# Shaping a minibinder against a gamma-glutamylcyclotransferase

A tryptophan, with its broad indole ring, sits on a helix of the gamma-glutamylcyclotransferase from Thermoactinomyces, near acidic side chains and a stretch of loops. This site was the target for a 93-residue minibinder. All structures and binding changes here came from computer predictions, not lab measurements.

Target sequence: MKSKDEMTKIPVFVYGTLRSGLENYKRILQNKTASEIPAAMKGKMYSVNTELSYPCVIEGEDTIQGELMVIKEEYYWDVLKDLDWLEDYQEDDEEGSLYLRRLREVNLQNGEKAIAWVYLWNRGVSEDLYVKSGDWKRYIHQSKRDPDKS

Starting binder: GRTLLEAAQAAFKALADFAKANNIELALSFQNPAKRLIRLIHDIKSGKFNLEEFVSIVEEMIERFGIEEDPEVYEEIKELLEEVKERYEEENQ

Predicted complex (target, then binder):
């Protein structure tokens, strides 16, 4: 029997501005998670290279670094709504969505596996913007050592 | 002149620059419409540009963030929107 999704609180894997200590973590996740577990998934990361610095991930074989966010039950639907809005995921119009919310397997730092919601990019990418490390925190740290933001 | 893609990117840059200068770039009320504009700009590359939606979002952002209170930025964005409309009409003749 397929479980009811609104009864099952699936955690969220975050790899970008929602990672602990970054800007959208503070706005959406802070004080609303039951646990935040270092994790990784298979994928391929790019910088969007718009005037707003943030990453995207598509299907691929690289290791993408992030955190598995287990949302407190009382905040789960509100947090998921905020995340869908942040990423412009439109459940009733997936073609018109910038990111798609999908289920993916992630590997926890303890070797365990989990199923998580992940926001995956739903448009083309530029190979010039490839983030080889798959680690957005490392990428933005290295970018601050080079002239790339004013 | 600029292409449709370049004009749309320039309009977005003017909005992003305004947001940075006024410390609103991290507000959720800015980030969502900004991502919707990014999606629309990507759709130009596949021939799926929705001009009405692009203009509507930009005009809503102008009103929401009081951009008309900054005459130089306001006029720049309005000129870029007119350019986007002109390039769209040229590509869809």
């Amino acid at each position: 029997m397929k479980s009811k999704d609104e009864m099952t609180k699936i955690p969220v894997f975050v790899y970008g501005t929602l990672r602990s200590g970054l800007e959208n973590y503070k706005r959406i996740l802070q004080n609303k998670t039951a646990s935040e577990i270092p994790a990784a998934m298979k994928g391929k990361m790019y910088s969007v290279n718009t005037e707003l610095s943030y990453p995207c991930v598509i299907e691929g074989e690289d290791t993408i670094q992030g955190e598995l966010m287990v949302i407190k039950e009382e905040y789960y639907w509100d947090v998921l709504k905020d995340l869908d809005w942040l990423e412009d995921y439109q459940e009733d119009d997936e073609e018109g969505s910038l990111y798609l919310r999908r289920l993916r397997e992630v590997n926890l730092q303890n070797g365990e596996k989990a199923i998580a919601w992940v926001y995956l990019w739903n448009r083309g990418v530029s190979e010039d913007l490839y983030v080889k490390s798959g680690d957005w925190k490392r990428y933005i740290h290295q970018s601050k050592r080079d002239p790339d933001k004013s | 002149g600029r292409t449709l893609l370049e004009a749309a990117q320039a309009a977005f840059k003017a909005l992003a620059d305004f947001a940075k200068a006024n410390n609103i770039e991290l507000a959720l009320s800015f980030q969502n419409p900004a991502k919707r504009l990014i999606r629309l700009i990507h759709d130009i590359k596949s021939g799926k540009f929705n001009l009405e939606e692009f203009v509507s979002i930009v005009e809503e952002m102008i009103e929401r963030f009081g951009i008309e209170e900054d005459p130089e930025v306001y006029e720049e964005i309005k000129e870029l929107l007119e350019e986007v409309k002109e390039r769209y009409e040229e590509e869809n003749q």

Each round modified the best design so far, called the reference, and was compared with it.

## Round 1: F to I at position 12, E to D at 25, L to M at 28, R to G at 39

Binder F12 lay against target E51 and L52, which binder E25 only grazed. Binder L28 rested on target I28, W85 and L86, while R39 hydrogen-bonded to the target's G96 backbone and touched L98 and R123.

Our calculations indicated that these substitutions disfavored complex formation. The binder shifted: I12 kept only target L52, M28 moved to target T17 and E23, and G39 made little contact. Losing both a hydrophobic anchor and a hydrogen bond may explain the result.

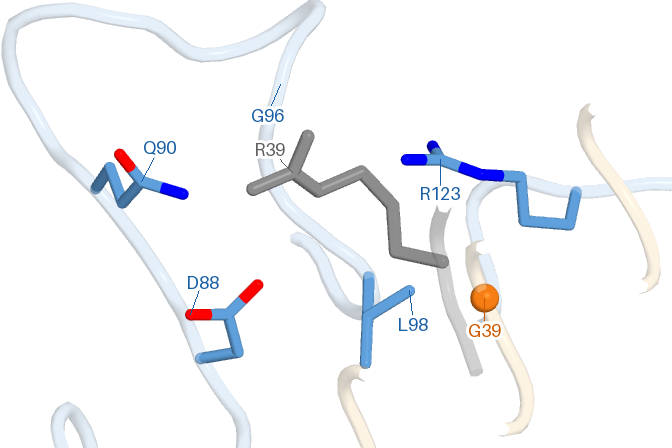
R to G at position 39 near target G96, L98 and R123, with the old side chain gray, the new residue orange and the target blue. These views use one predicted model apiece and draw its polar contacts as dashes; a bond that most other predictions lack is treated as absent in the text.

## Round 2: E to D at position 25, L to F at 26

Beside E25 in the binder's loop, L26 leaned on target E23 and made a backbone hydrogen bond to target R27.

As far as predicted binding goes, this pair was strongly detrimental. F26 touched target L52 instead, D25 had no lasting contact, and binder K20 lost its hydrogen bond to the target's E51 backbone. The larger ring may have forced the accompanying shift in pose.

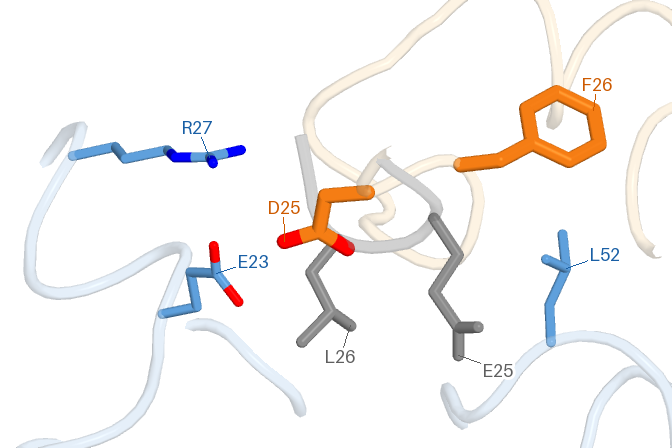
L to F at position 26 and E to D at 25 near target E23, R27 and L52, with the old binder overlaid on the new pose.

## Round 3: L to R at position 28, Q to R at 31, N to D at 32, K to R at 35

All four sit on the binder's second helix. L28 covered a hydrophobic patch, Q31 hydrogen-bonded to target N24, and N32 to the target's W85 backbone. K35 formed a salt bridge with target E87 and lay along Y54 and L98.

When these were introduced, modelled binding weakened sharply, and no reliable placement emerged. Plausibly, arginine suited the hydrophobic patch poorly, and aspartate could not donate asparagine's hydrogen bond.

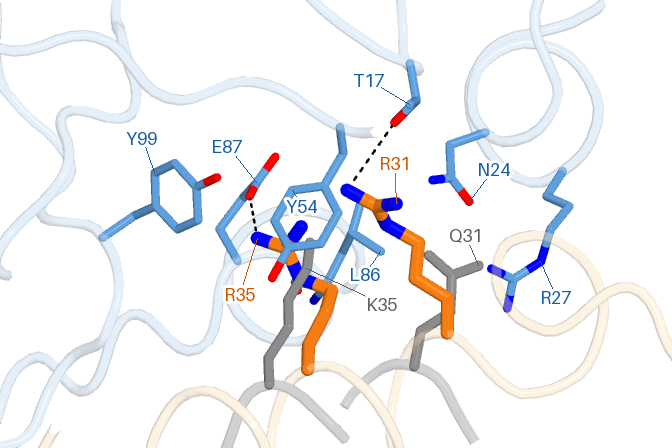
K to R at position 35 and Q to R at 31 near target N24, Y54, L86 and E87.

## Round 4: D to E at position 43

Binder D43, further along that helix, formed a salt bridge with target R123.

Our calculations indicated that glutamate disfavored complex formation. The bridge survived, though binder R39 stopped packing against target G96. The extra methylene may have disturbed its neighbors, but the contacts offer no clear explanation.

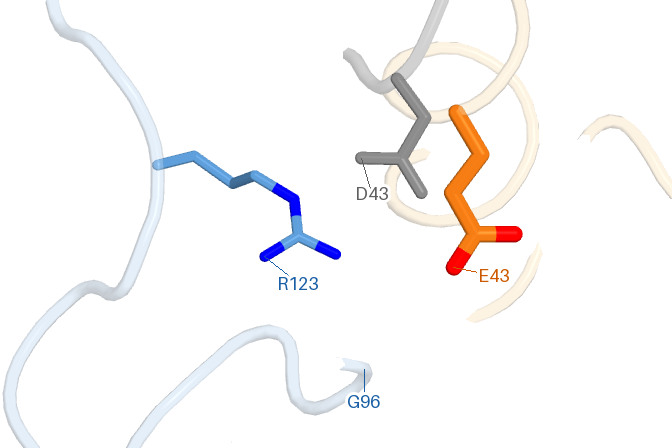
D to E at position 43 with target G96 and R123.

## Round 5: A to N at position 16, L to A at 26

A16, on the binder's first helix, touched target E51, and binder L26 met target E23 and R27.

For predicted binding, the pair was very harmful. A26 kept its contacts, but N16 had no steady partner, binder K20 lost its hydrogen bond, and binder F30 left target L52. Asparagine may fit poorly where alanine allowed a close approach.

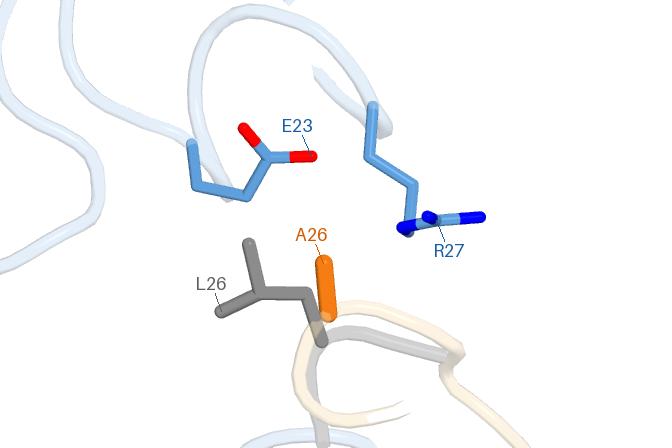
L to A at position 26 with target E23 and R27.

## Round 6: A to I at position 34, K to F at 35, I to V at 38, R to W at 39

Binder A34 brushed target L52, and I38 sat against target V48 and Y54. Binder K35 and R39 made polar contacts with target E87 and G96.

With these in the reference, computed binding fell steeply and the binder's position became uncertain. Bulky rings replacing two flexible, charged side chains are a plausible cause.

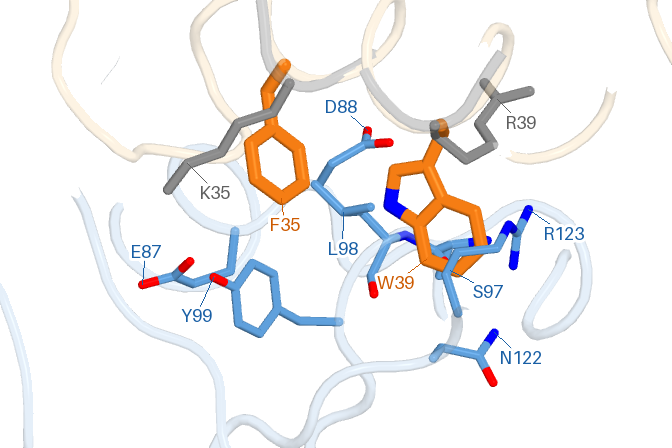
R to W at position 39 and K to F at 35 near target E87, D88, L98 and R123, overlaid on the earlier pose.

## Round 7: K to Y at position 35, H to Y at 42

Binder K35 paired with target E87, while H42 rested on target W121 and R123.

Our calculations indicated that the tyrosines strongly disfavored complex formation, leaving no trustworthy pose. Tyrosine cannot replace lysine's salt bridge, though position 42 may share the blame.

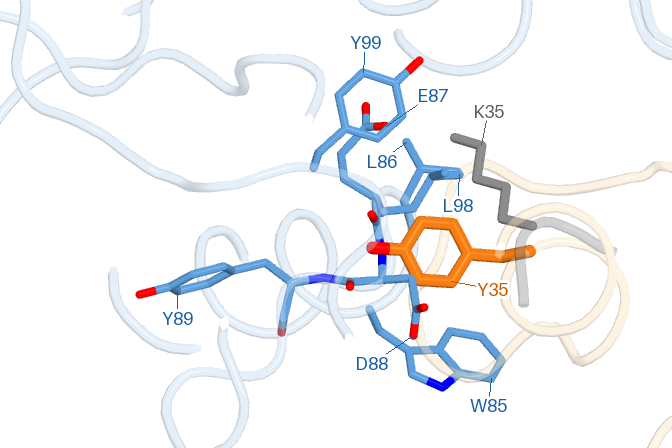
K to Y at position 35 near target L86, E87 and L98, overlaid on the earlier pose.

## Round 8: K to R at position 20, F to W at 30, N to W at 32, K to S at 48

Binder K20 and N32 hydrogen-bonded to the backbones of target E51 and W85, respectively. Binder F30 touched target L52, and K48 paired with target E95.

As for predicted binding, the set was severely detrimental. The complex could not be modelled with confidence, so crowding by the tryptophans is only a guess.

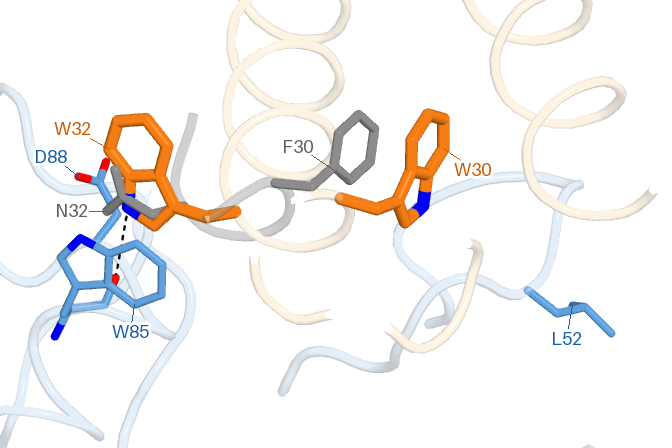
N to W at position 32 and F to W at 30 near target L52, W85 and D88.

## Round 9: N to Q at position 32, I to V at 57

Binder N32 both touched and hydrogen-bonded to target W85. I57, on the binder's third helix, had no regular target contact.

When the pair was introduced, predicted binding improved, and this became the reference. Q32 kept the hydrogen bond and also reached target L86, while V57 stayed off the interface. The longer amide may fit better, although it was never tested alone and binder Q31 and K35 gave up contacts with target L86.

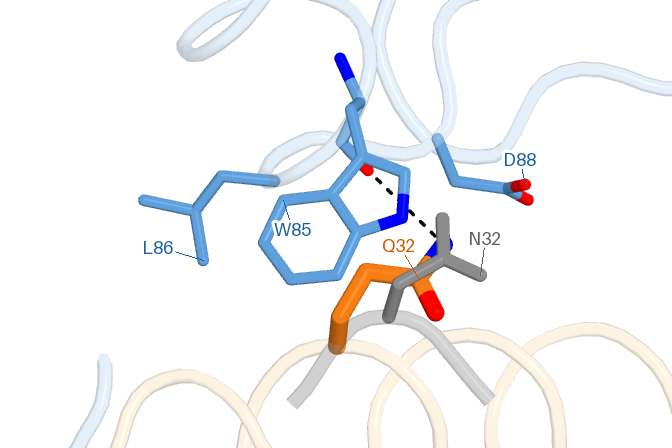
N to Q at position 32 with target W85, L86 and D88.

## Round 10: P to G at position 33

P33, in the binder's second helix, did not consistently touch the target.

Our calculations indicated that glycine favored complex formation, so it was carried forward. It added no contact. Removing proline's rigid ring perhaps let the helix settle more comfortably.

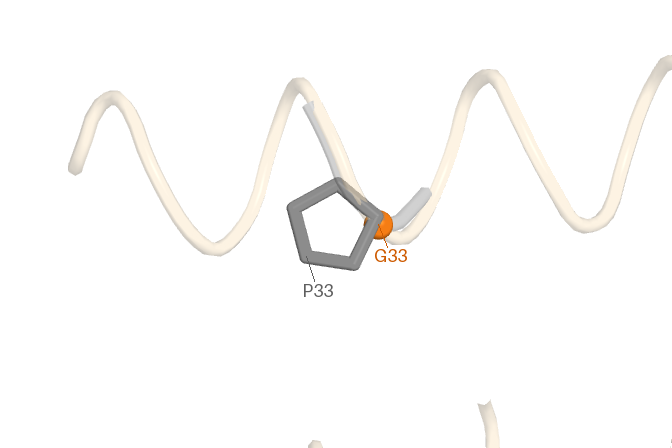
P to G at position 33, with no target residue close enough to draw.

## Round 11: L to I at position 26, L to F at 28, K to F at 35, R to A at 39

Binder L26 touched target E23, and L28 lay on target R27, I28 and W85. Binder K35 and R39 now formed salt bridges with target E87 and D88, respectively.

In terms of expected binding, this set was strongly detrimental. Both phenylalanines packed against the target, but both salt bridges vanished, as did binder Q32's hydrogen bond. Hydrophobic contact apparently could not replace these polar links.

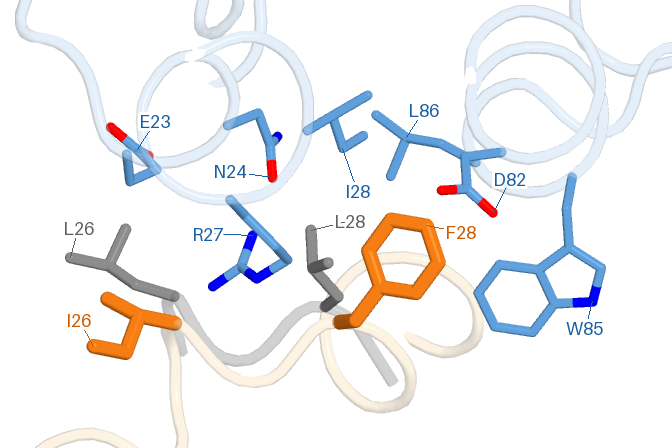
L to F at position 28 and L to I at 26 near target E23, R27, I28 and W85.

## Round 12: N to D at position 23

N23 sat in a binder loop without a steady target partner.

With aspartate introduced, predicted binding was essentially unchanged, and the reference stayed. D23 also made no lasting contact, so its charge probably mattered little.

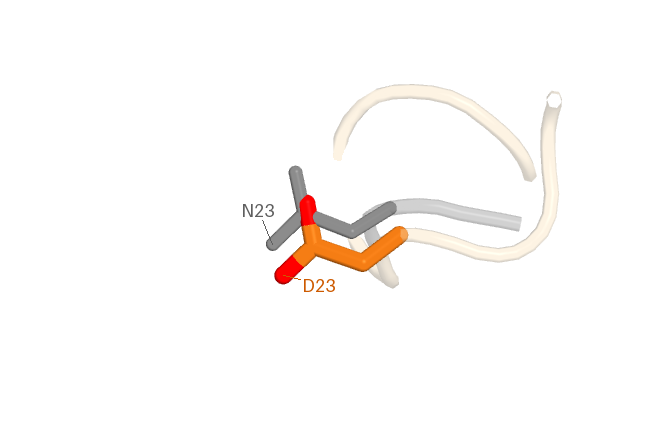
N to D at position 23, with no target residue near enough to show.

## Round 13: K to Y at position 13, L to Y at 26

Binder K13 lay against target E51, and binder L26 against target E23.

Our calculations indicated that this pair disfavored complex formation. Each tyrosine kept its predecessor's partner, but binder F12 lost target E51. Removing a positive charge beside that glutamate may have contributed.

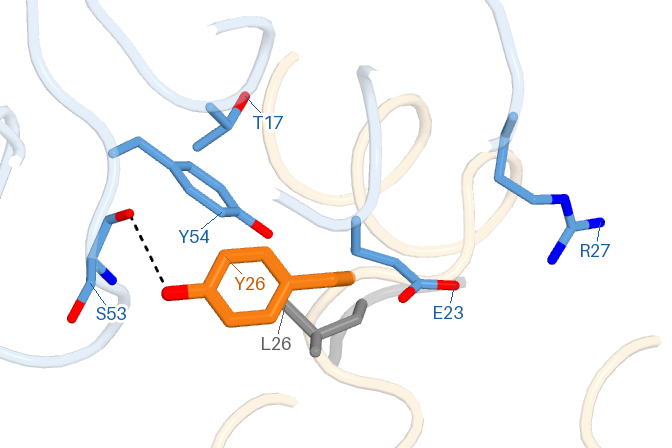
L to Y at position 26 near target E23, R27 and Y54.

## Round 14: A to L at position 10, E to D at 25, A to D at 27, V to A at 73

Binder E25 skimmed target L52 and Y54. Binder A10, A27 and V73 had no steady target contacts.

As far as predicted binding goes, the combination was beneficial, and it became the reference. D25 just grazed target L52, and the others stayed clear. The contacts do not explain the gain, and D25 had also appeared in two unsuccessful sets.

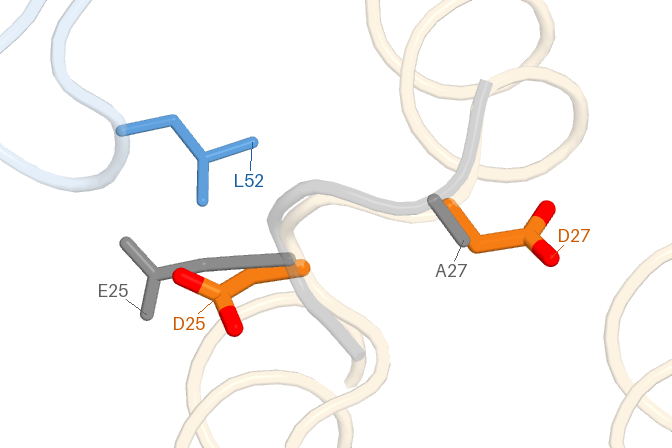
E to D at position 25 and A to D at 27 with target L52.

## Round 15: G to N at position 33

Binder G33 had no direct hold on the target.

When asparagine replaced it, modelled binding weakened. N33 made no steady contact either, but other contacts rearranged, with binder A16 leaving target L52 and binder L26 leaving target E23. Since glycine also beat proline, its small size or flexibility may matter here.

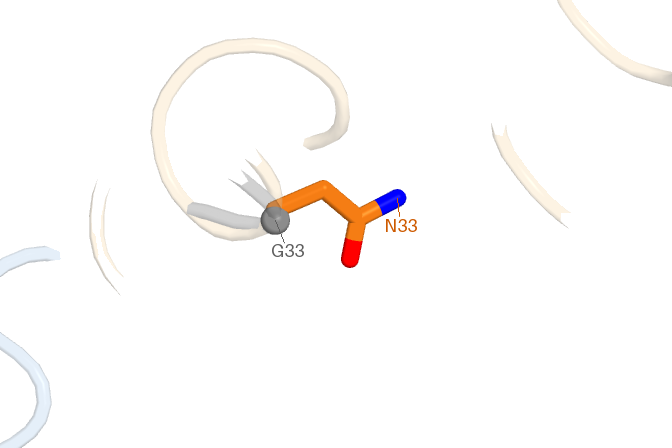
G to N at position 33, with no target residue within drawing range.

## Round 16: K to D at position 13

Binder K13 rested against target E51.

Our calculations indicated that aspartate strongly disfavored complex formation. D13 lost that contact, and binder F12 and K20 also let go of target E51. Repulsion is the likely reason, especially with binder D17 already close to that glutamate.

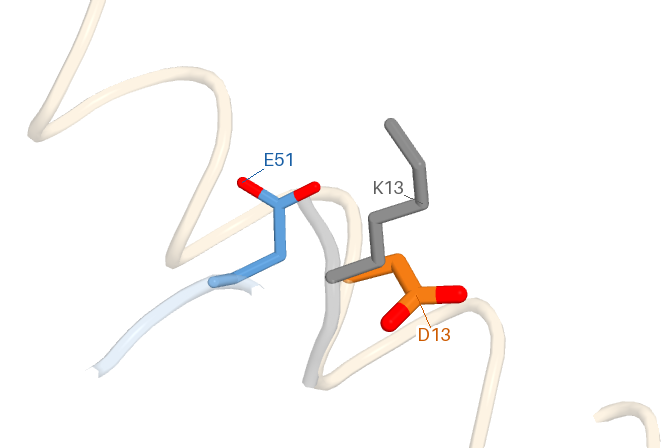
K to D at position 13 with target E51.

## What this target wants

The best design came from round 14 and carried L10, D25, D27, Q32, G33, V57 and A73. It had a confidently modelled interface and was predicted to bind far better than the start.

Final binder: GRTLLEAAQLAFKALADFAKANNIDLDLSFQQGAKRLIRLIHDIKSGKFNLEEFVSVVEEMIERFGIEEDPEAYEEIKELLEEVKERYEEENQ

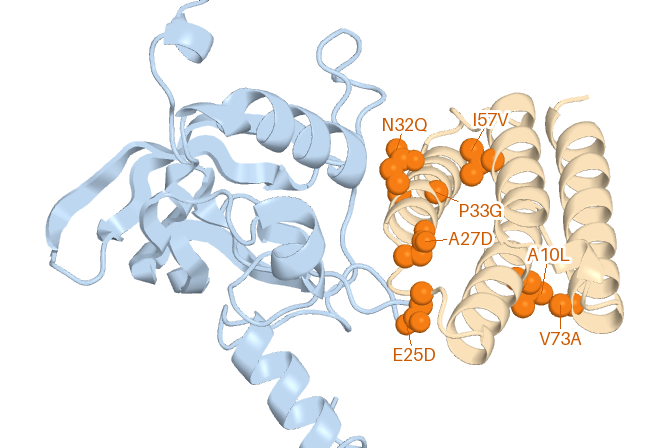
The final complex, with the target pale blue, the binder pale orange and side chains differing from the start as orange spheres.

The predictions favor a binder whose second helix carries most of the interface. They suggest leucine at 28 and an amide at 32 against target W85, lysine at 35 for target E87, arginine at 39 for target D88 and G96, and aspartate at 43 for target R123. Glycine was preferred at 33, despite making no contact.

Around target E51 and L52, they favor keeping binder F12, K13, a small A16, K20 and F30, with leucine at 26 beside target E23. They argue against an acid at 13, glutamate at 43, and aromatic rings at 26 or 35. The evidence is firmest at binder positions 13, 33 and 43, where substitutions were tested alone.